Nanobody substitutions against a Streptomyces thioesterase

A tyrosine in a loop marks the site on this target, a polyketide synthase thioesterase domain-containing protein from Streptomyces. The rest of the site is built from helices and loops bearing both nonpolar and charged side chains. The binder is a 125-residue nanobody with three binding loops, CDR1, CDR2 and CDR3.

Target sequence: MTAWIHQWTPHLPAGRAAARVLCLPYVGGGADSYRPWADAMPPGVDLLAVELPGHGRRLPEPPAAGLAEIIEALTPLAARPGPPLVLFGHSMGALLAYALCRALNACAAPPAALVLSAMSPAHLVDRTAQRALAENPGALLEHVRELGASPPEVLRAPALRELVLRTMRADLGLLASFPDAATDPLPARTAVLALSGHSDRLYPPHTVAAWEPFAERWEGMRVVPGGHFFPFQDDTVPRLVAALADRRIQSPARPTRP

Starting binder: EVQLVESGGGVVQPGRSLRLSCAASGFDDILYILHWVRQAPGKGLEWIGNIDFDGTTKYNPSLKSLVTISRDDSTNTLYLQMNSLRAEDTAIYYCAREFTDLFIFGRRPFDFDSWGKGTLVTVSS

Predicted starting complex, target first:
Amino acid sequence: MTAWIHQWTPHLPAGRAAARVLCLPYVGGGADSYRPWADAMPPGVDLLAVELPGHGRRLPEPPAAGLAEIIEALTPLAARPGPPLVLFGHSMGALLAYALCRALNACAAPPAALVLSAMSPAHLVDRTAQRALAENPGALLEHVRELGASPPEVLRAPALRELVLRTMRADLGLLASFPDAATDPLPARTAVLALSGHSDRLYPPHTVAAWEPFAERWEGMRVVPGGHFFPFQDDTVPRLVAALADRRIQSPARPTRP
Amino acid sequence: EVQLVESGGGVVQPGRSLRLSCAASGFDDILYILHWVRQAPGKGLEWIGNIDFDGTTKYNPSLKSLVTISRDDSTNTLYLQMNSLRAEDTAIYYCAREFTDLFIFGRRPFDFDSWGKGTLVTVSS
């Protein structure tokens, strides 16, 4: 256990998992966004979630300096030998999950699957718009309110509101700084799936579908009811991810007969 | 180490008032909200209320007229004032801590991560 990764399946002893799901957060979000997913995990699936510096329970820490710091911290933790790994990333978390997936493939520890939710490849992100939003506190606060991303009582407290805006600025800066998706696709050892919200106005389905050429093993895109935060509004997505993890359990190496 | 220590319980006559305290320590984290919760004998947990970051109080509607929650930031102490106590107010009263992420989707109501041991209030008639 480290400050970077929280386990939301506390009844599952270490070494008893048959599969792992590692979830990466959206702009502003943290590991607690994924806590309700634990109820949908079958026996043998370990639910893990990343907590970034300056987020959630690590809010007092300064935000990460950039993508490289995050990937350098996460890669050795996710590369540890163990049961099959499924990476899930939502919004900014999809870009984080993609970058981590590339790093894990480069060190011979490929995830079994990568799930990219509600995000386009980085070269399709409107970086100018993201930077402009980060530089305008009034517009940024209105953006937070429109998304329903922060409780009203938090936004009424001036000190907490300033922390929300600081976290948002840091994450929008990070989002604007992701390198373009690599021209060589992810190798077939990693299955890649995409999820899109039917009513998502930030990243509509056609922008999420743009991931296809970046994966040798593209297993499609599924459009799910809901807006940009569809994975957190009911158990549809956690059950889908649980089923994906369950399928990855099913291929143990056959023993050699004496 | 997180500690939530309730005090002020005891035996009290019906119609009287009582003030409970919760001394909170072991965390210096502005992301936590303290709540009052009670459990009557043989019953489930009943949420009483909280006080949020800006001093706004929220109460269980069935208890709103009977209770007042306040906070003393200088002592990190949460208070529960109960008035016109009745026999059905006999319960163990708990202070409970809720983590409140600044960015919350899918948050479960009443998802408390730490609890005090409680203080028993007995309203004897």

All structures and binding outcomes here are computed, and no experiment supports them. Residues are numbered sequentially along each chain, without an antibody numbering scheme. Each step is compared with the baseline, the best design up to that point.

1. True or false: D101L with F105I makes the nanobody a weaker binder? Prediction: false, it becomes stronger, and the pair enters the baseline. In CDR3, Asp101 lies near the target's Asp32, whereas leucine rests against that residue without charge repulsion. Ile105 keeps the phenylalanine's contacts with target Ala149 and Phe229 but gives up Tyr26, Gly148 and Phe232. Relief of repulsion is a plausible cause, though neither substitution is tested alone.

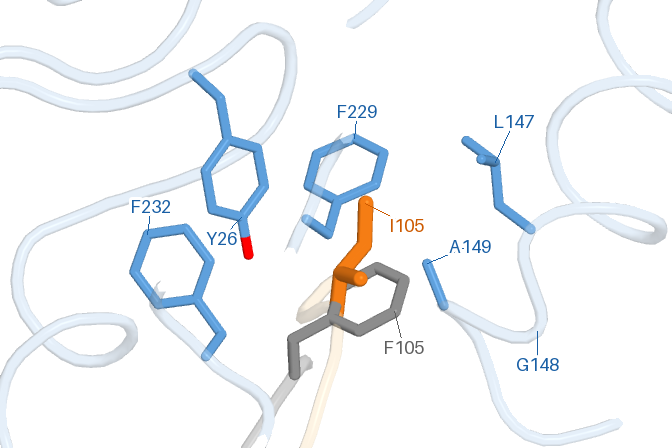
F105I beside target Tyr26, Ala149, Phe229 and Phe232, with the old side chain gray, the new one orange and target residues blue. Each close-up shows one of several predicted models, with close polar atoms joined by dashes; the discussion ignores those that don't recur across predictions.

2. Should I expect F103I with I104W to boost binding? Prediction: no, expect a steep decline, so the baseline stays. In CDR3, Phe103 nestles among target Gly28, Ala149, Val164 and Met168, and Ile104 forms a backbone-to-backbone hydrogen bond with target Ala149. The variant cannot be placed reliably. Isoleucine may underfill the nonpolar pocket, or tryptophan may crowd the backbone pairing.

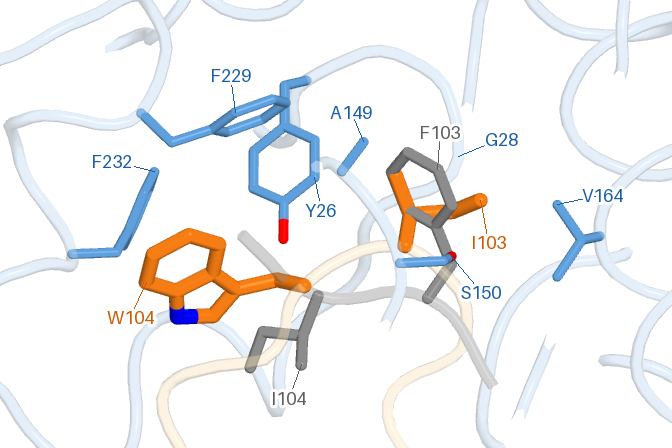
F103I and I104W with target Tyr26, Gly28, Ala149 and Val164.

3. How, does F99A fare against the baseline? Prediction: it fares worse and is dropped. The ring of CDR3's Phe99 lies against target Gly56 and Arg57, and with alanine no dependable binding arrangement emerges. This lone substitution suggests that the ring supplies packing that a methyl group cannot.

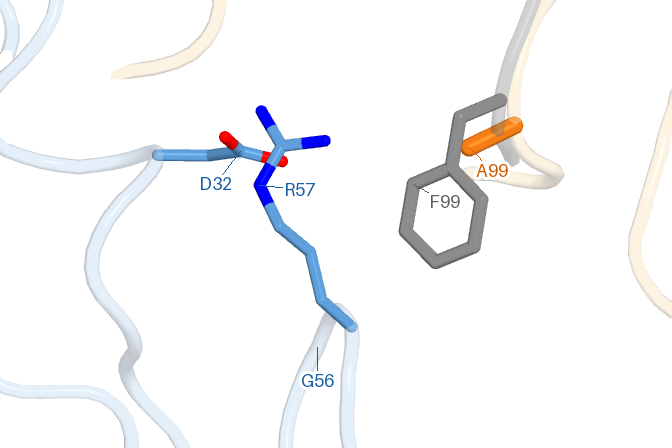
F99A with target Asp32, Gly56 and Arg57.

4. What do I104V and G106R together do to binding? Prediction: they leave it about unchanged and are not kept. Val104 preserves the backbone bond to target Ala149 and touches Pro151. CDR3's Gly106 only grazes target Phe232, while arginine reaches Asp234 and forms a salt bridge with Asp235. Binder Arg108 also pairs with target Asp39. The added contacts bring no clear benefit, perhaps because water competes for these charges.

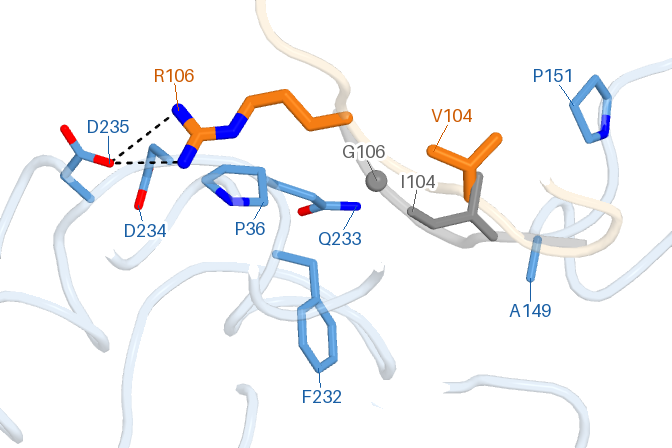
I104V and G106R with target Ala149, Pro151, Asp234 and Asp235.

5. What's the verdict on I105L with P109L? Prediction: unfavourable, with much weaker binding, and the baseline holds. In CDR3, Ile105 sits against target Ala149 and Phe229, while Pro109 just brushes target Pro36. The variant's placement is uncertain. Leucine's different branching may fit poorly at 105, or losing the rigid proline may loosen the loop.

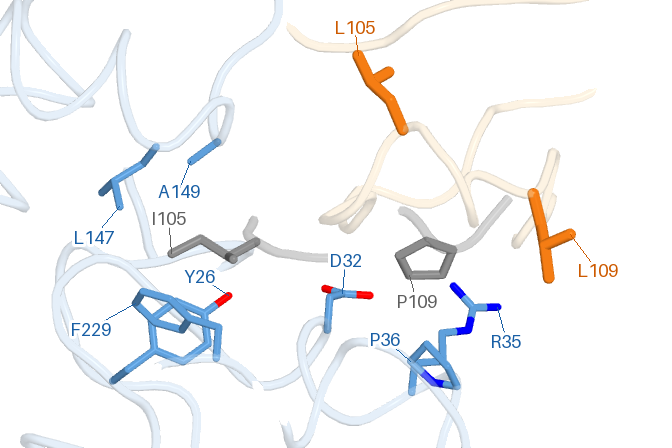
I105L and P109L, laid onto the earlier design's pose, with target Pro36, Ala149 and Phe229.

6. If F99E and I104Y are made, is the result a stronger or weaker binder? Prediction: far weaker, so both are discarded. They replace the ring that covers target Gly56 and Arg57 and the residue whose backbone pairs with target Ala149, and no trustworthy complex results. Glutamate could be repelled by the target's nearby Asp32, and tyrosine, like tryptophan, could be too bulky at 104.

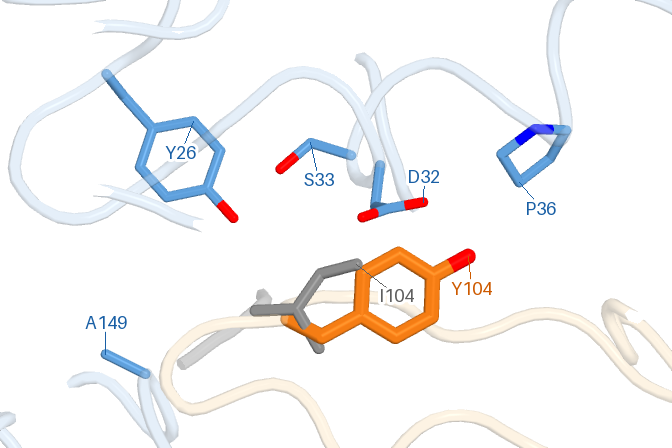
I104Y with target Tyr26, Asp32, Ser33 and Ala149.

7. True or false: I104V alone weakens the binder? Prediction: false; its binding barely shifts, and the baseline keeps isoleucine. Valine retains the hydrogen bond to target Ala149 and adds contact with Pro151. Because that bond joins two backbones, either of these similar beta-branched side chains can plausibly support it.

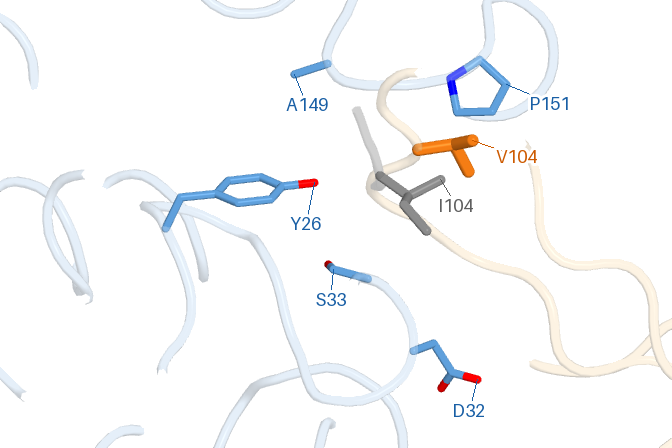
I104V with target Tyr26, Ala149 and Pro151.

8. Should I expect D52Y to boost binding? Prediction: yes, a large boost is likely, and Tyr52 joins the baseline. Asp52 in CDR2 has no lasting contact with the target. Tyrosine hydrogen-bonds to target Glu153 and packs against Glu153, Val154 and Leu160. Its ring and hydroxyl seem well matched to a helical patch that is both nonpolar and acidic. Elsewhere, binder Leu31 gains target Arg57 and Pro60, while binder Asp113 loses its salt bridge to Arg57.

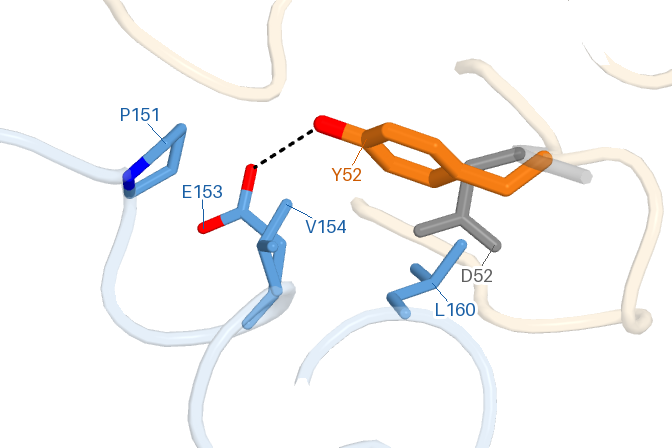
D52Y, with the old binder laid onto the new pose, beside target Glu153, Val154 and Leu160.

9. How does the variant with I104V and R108K compare with the baseline? Prediction: it fares better, and both are carried forward. Val104 keeps the backbone bond to target Ala149 but sheds contacts with Ser150 and Pro151. In CDR3, Arg108 touches target Pro36 and pairs with Asp39, whereas lysine finds no steady partner. Meanwhile binder Arg107 gains a hydrogen bond to the target's Ala149 backbone and leans on Pro151. That rearrangement may explain the gain, but neither substitution is isolated on this baseline.

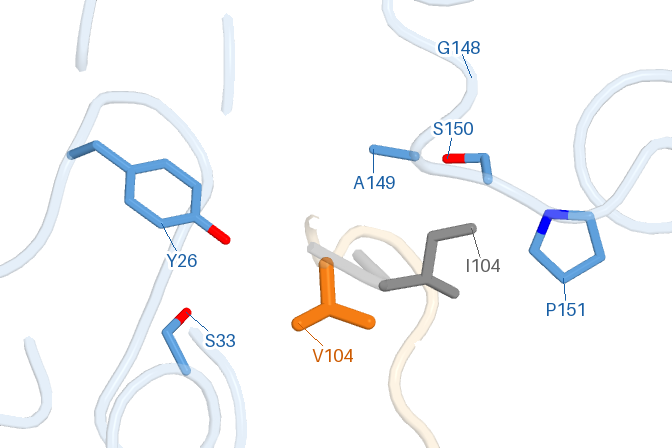
I104V with target Ala149, Ser150 and Pro151.

10. What effect do I30W and D54R have on binding? Prediction: they impair it and are set aside. In CDR1, Trp30 keeps isoleucine's contacts with target Leu59 and Pro60 and adds Leu163. In CDR2, Asp54 touches target Ala159 and Leu160, while arginine touches only Leu160. These modest changes do not clearly explain the decline.

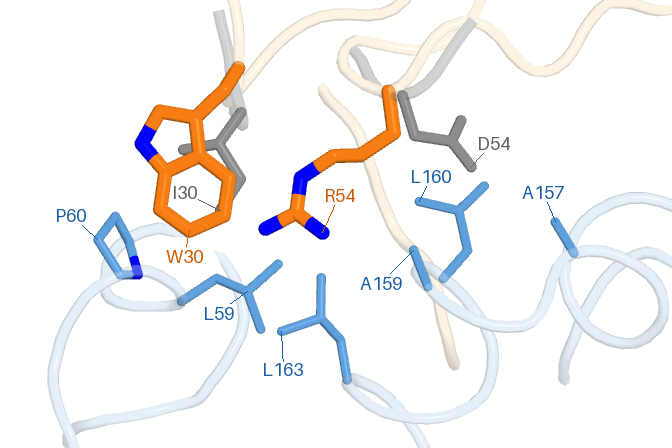
I30W and D54R with target Leu59, Pro60, Ala159, Leu160 and Leu163.

11. What's the verdict on Y52L with V104I? Prediction: strongly unfavourable for binding, so the baseline stands. Leu52 still reaches target Leu160 but loses Val154 and the hydrogen bond to Glu153. Ile104 keeps the backbone bond to target Ala149 and adds Asp32 and Ser33. Since isoleucine and valine perform alike in step 7, losing the tyrosine is the likelier cause.

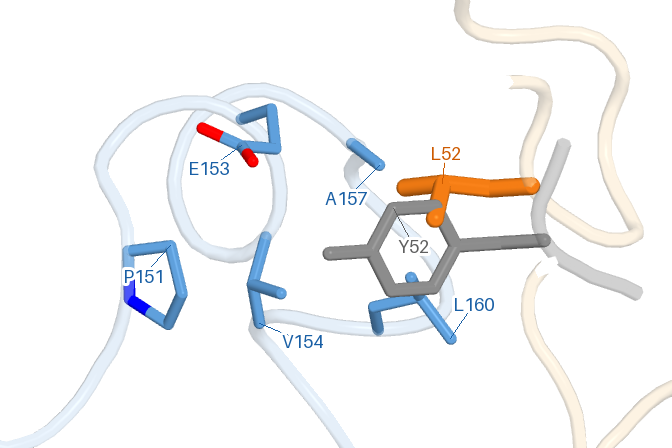
Y52L with target Glu153, Val154 and Leu160.

12. With Y52M and D54M, would you call the binder stronger or weaker? Prediction: much weaker, and neither is retained. Met52 touches target Glu153 without tyrosine's hydrogen bond and misses Val154 and Leu160. Met54 trades target Ala159 and Leu160 for Ala157. Flexible nonpolar chains appear to cover this patch poorly, although the two effects cannot be separated.

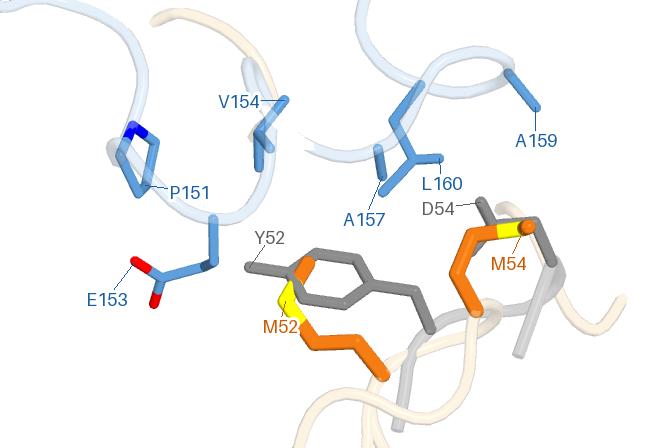
Y52M and D54M with target Glu153, Val154, Ala157 and Leu160.

13. True or false: Y52L with I105S weakens binding? Prediction: true, by a wide margin, leaving the baseline as it is. Tyr52 normally engages target Glu153, Val154 and Leu160. Ile105 in this baseline lies against target Tyr26, Ala149 and Phe229, with a backbone hydrogen bond to Tyr26. The variant has no convincing bound position, possibly because two anchoring patches are disturbed at once.

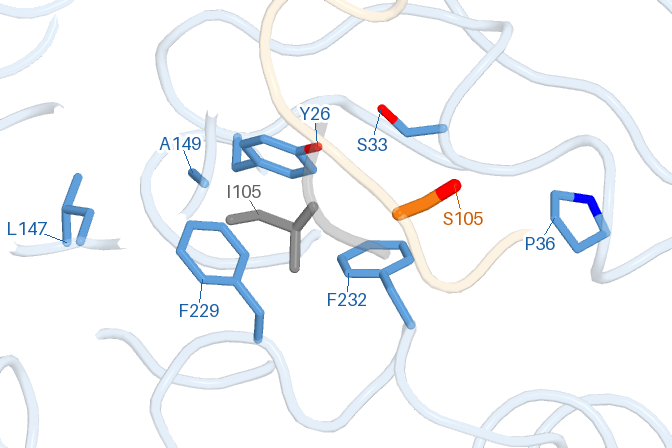
I105S with target Tyr26, Ala149 and Phe229.

14. Should I expect a boost from I105S with R107V? Prediction: no, expect a sharp fall in binding, and the pair is rejected. Ser105 loses target Tyr26, Ala149 and Phe229 and merely skims Asp32 and Ser33. Val107 gives up arginine's hold on target Ala149 and Pro151 for glancing contacts with Asp32, Arg35 and Pro36. Serine is probably too small and polar for the aromatic patch, and valine's side chain cannot donate a hydrogen bond.

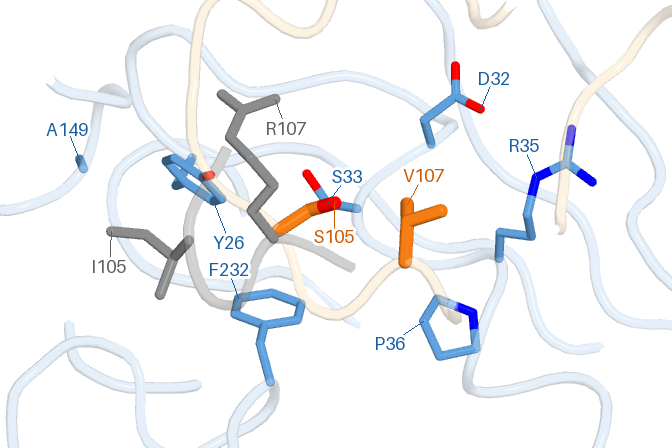
I105S and R107V with target Tyr26, Asp32, Ser33, Pro36 and Ala149.

15. Briefly, how does F99R with I105V fare against the baseline? Prediction: it fares far worse and is not adopted. Arg99 gains a salt bridge with target Asp32, but loses Gly56 and brings positive charge close to target Arg57. Val105 keeps the backbone bond to target Tyr26 and contact with Ala149 and Phe229, but packs against Phe232 in place of Tyr26. Repulsion, poorer packing or both may outweigh the new salt bridge.

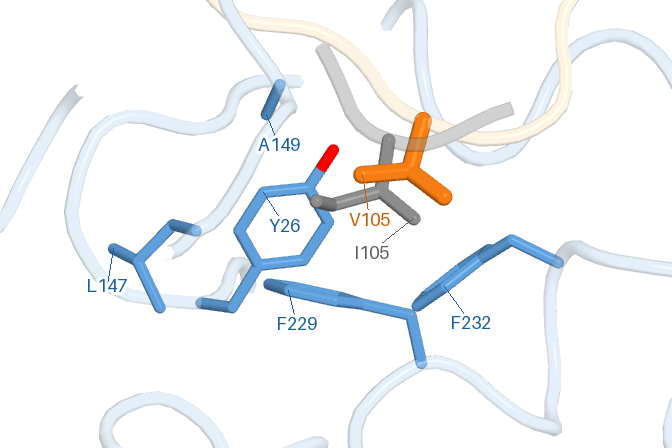
I105V with target Tyr26, Ala149, Phe229 and Phe232.

16. What do I105S and G106P do to binding? Prediction: they impair it severely, and the baseline remains. Ser105 again leaves target Tyr26, Ala149 and Phe229, making only faint contact with Asp32, Ser33 and Pro36. Pro106 rests on target Phe232, which glycine hardly reaches, but binder Tyr52 loses its hydrogen bond to target Glu153. Lost nonpolar packing would fit all the serine variants, though proline may also distort the loop.

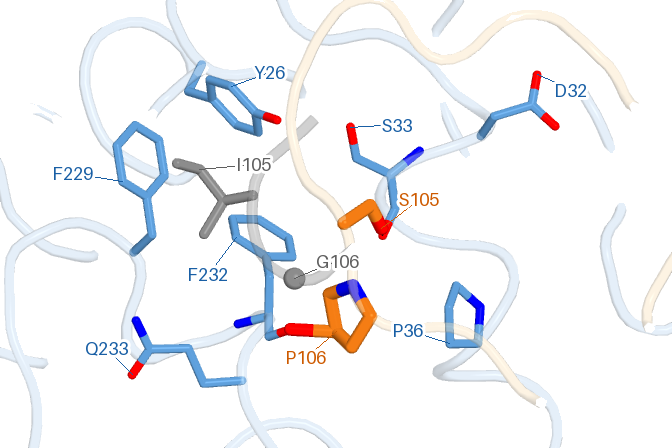
I105S and G106P with target Tyr26, Asp32, Ser33, Phe229 and Phe232.

The best design overall comes from step 9. It carries D52Y, D101L, I104V, F105I and R108K, has a confidently modelled interface, and is predicted to bind far better than the start.

Final binder: EVQLVESGGGVVQPGRSLRLSCAASGFDDILYILHWVRQAPGKGLEWIGNIYFDGTTKYNPSLKSLVTISRDDSTNTLYLQMNSLRAEDTAIYYCAREFTLLFVIGRKPFDFDSWGKGTLVTVSS

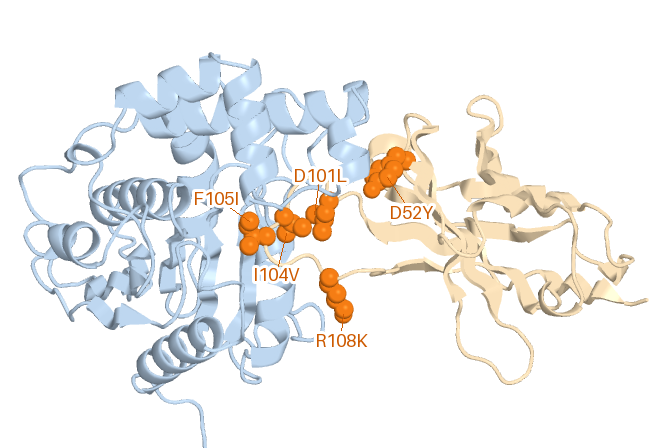
The whole final complex, with the target pale blue, the binder pale orange and side chains that differ from the start as orange spheres.

The predictions favor a nonpolar stretch in CDR3. Phe99 lays a ring over target Gly56 and Arg57, and Leu101 offers an uncharged neighbour to target Asp32. Leu102 and Phe103 cover the helical surface around target Val164. Position 104 suits valine or isoleucine, with its backbone bonded to target Ala149, and Ile105 fits against target Tyr26 and Phe229. Alongside, Arg107 donates a hydrogen bond to the target's backbone.

In CDR2, the predictions favor tyrosine at 52, the clearest gain from one substitution, with a hydroxyl for target Glu153 and a ring for Val154 and Leu160. They disfavor alanine at binder position 99. With less certainty, because the evidence comes from pairs, they also disfavor charge at 99, leucine or methionine at 52, a smaller residue at 103, aromatics at 104, and serine, valine or leucine at 105. Extra salt bridges bring no dependable predicted gain, so preserving the close nonpolar fit and its hydrogen bonds comes first.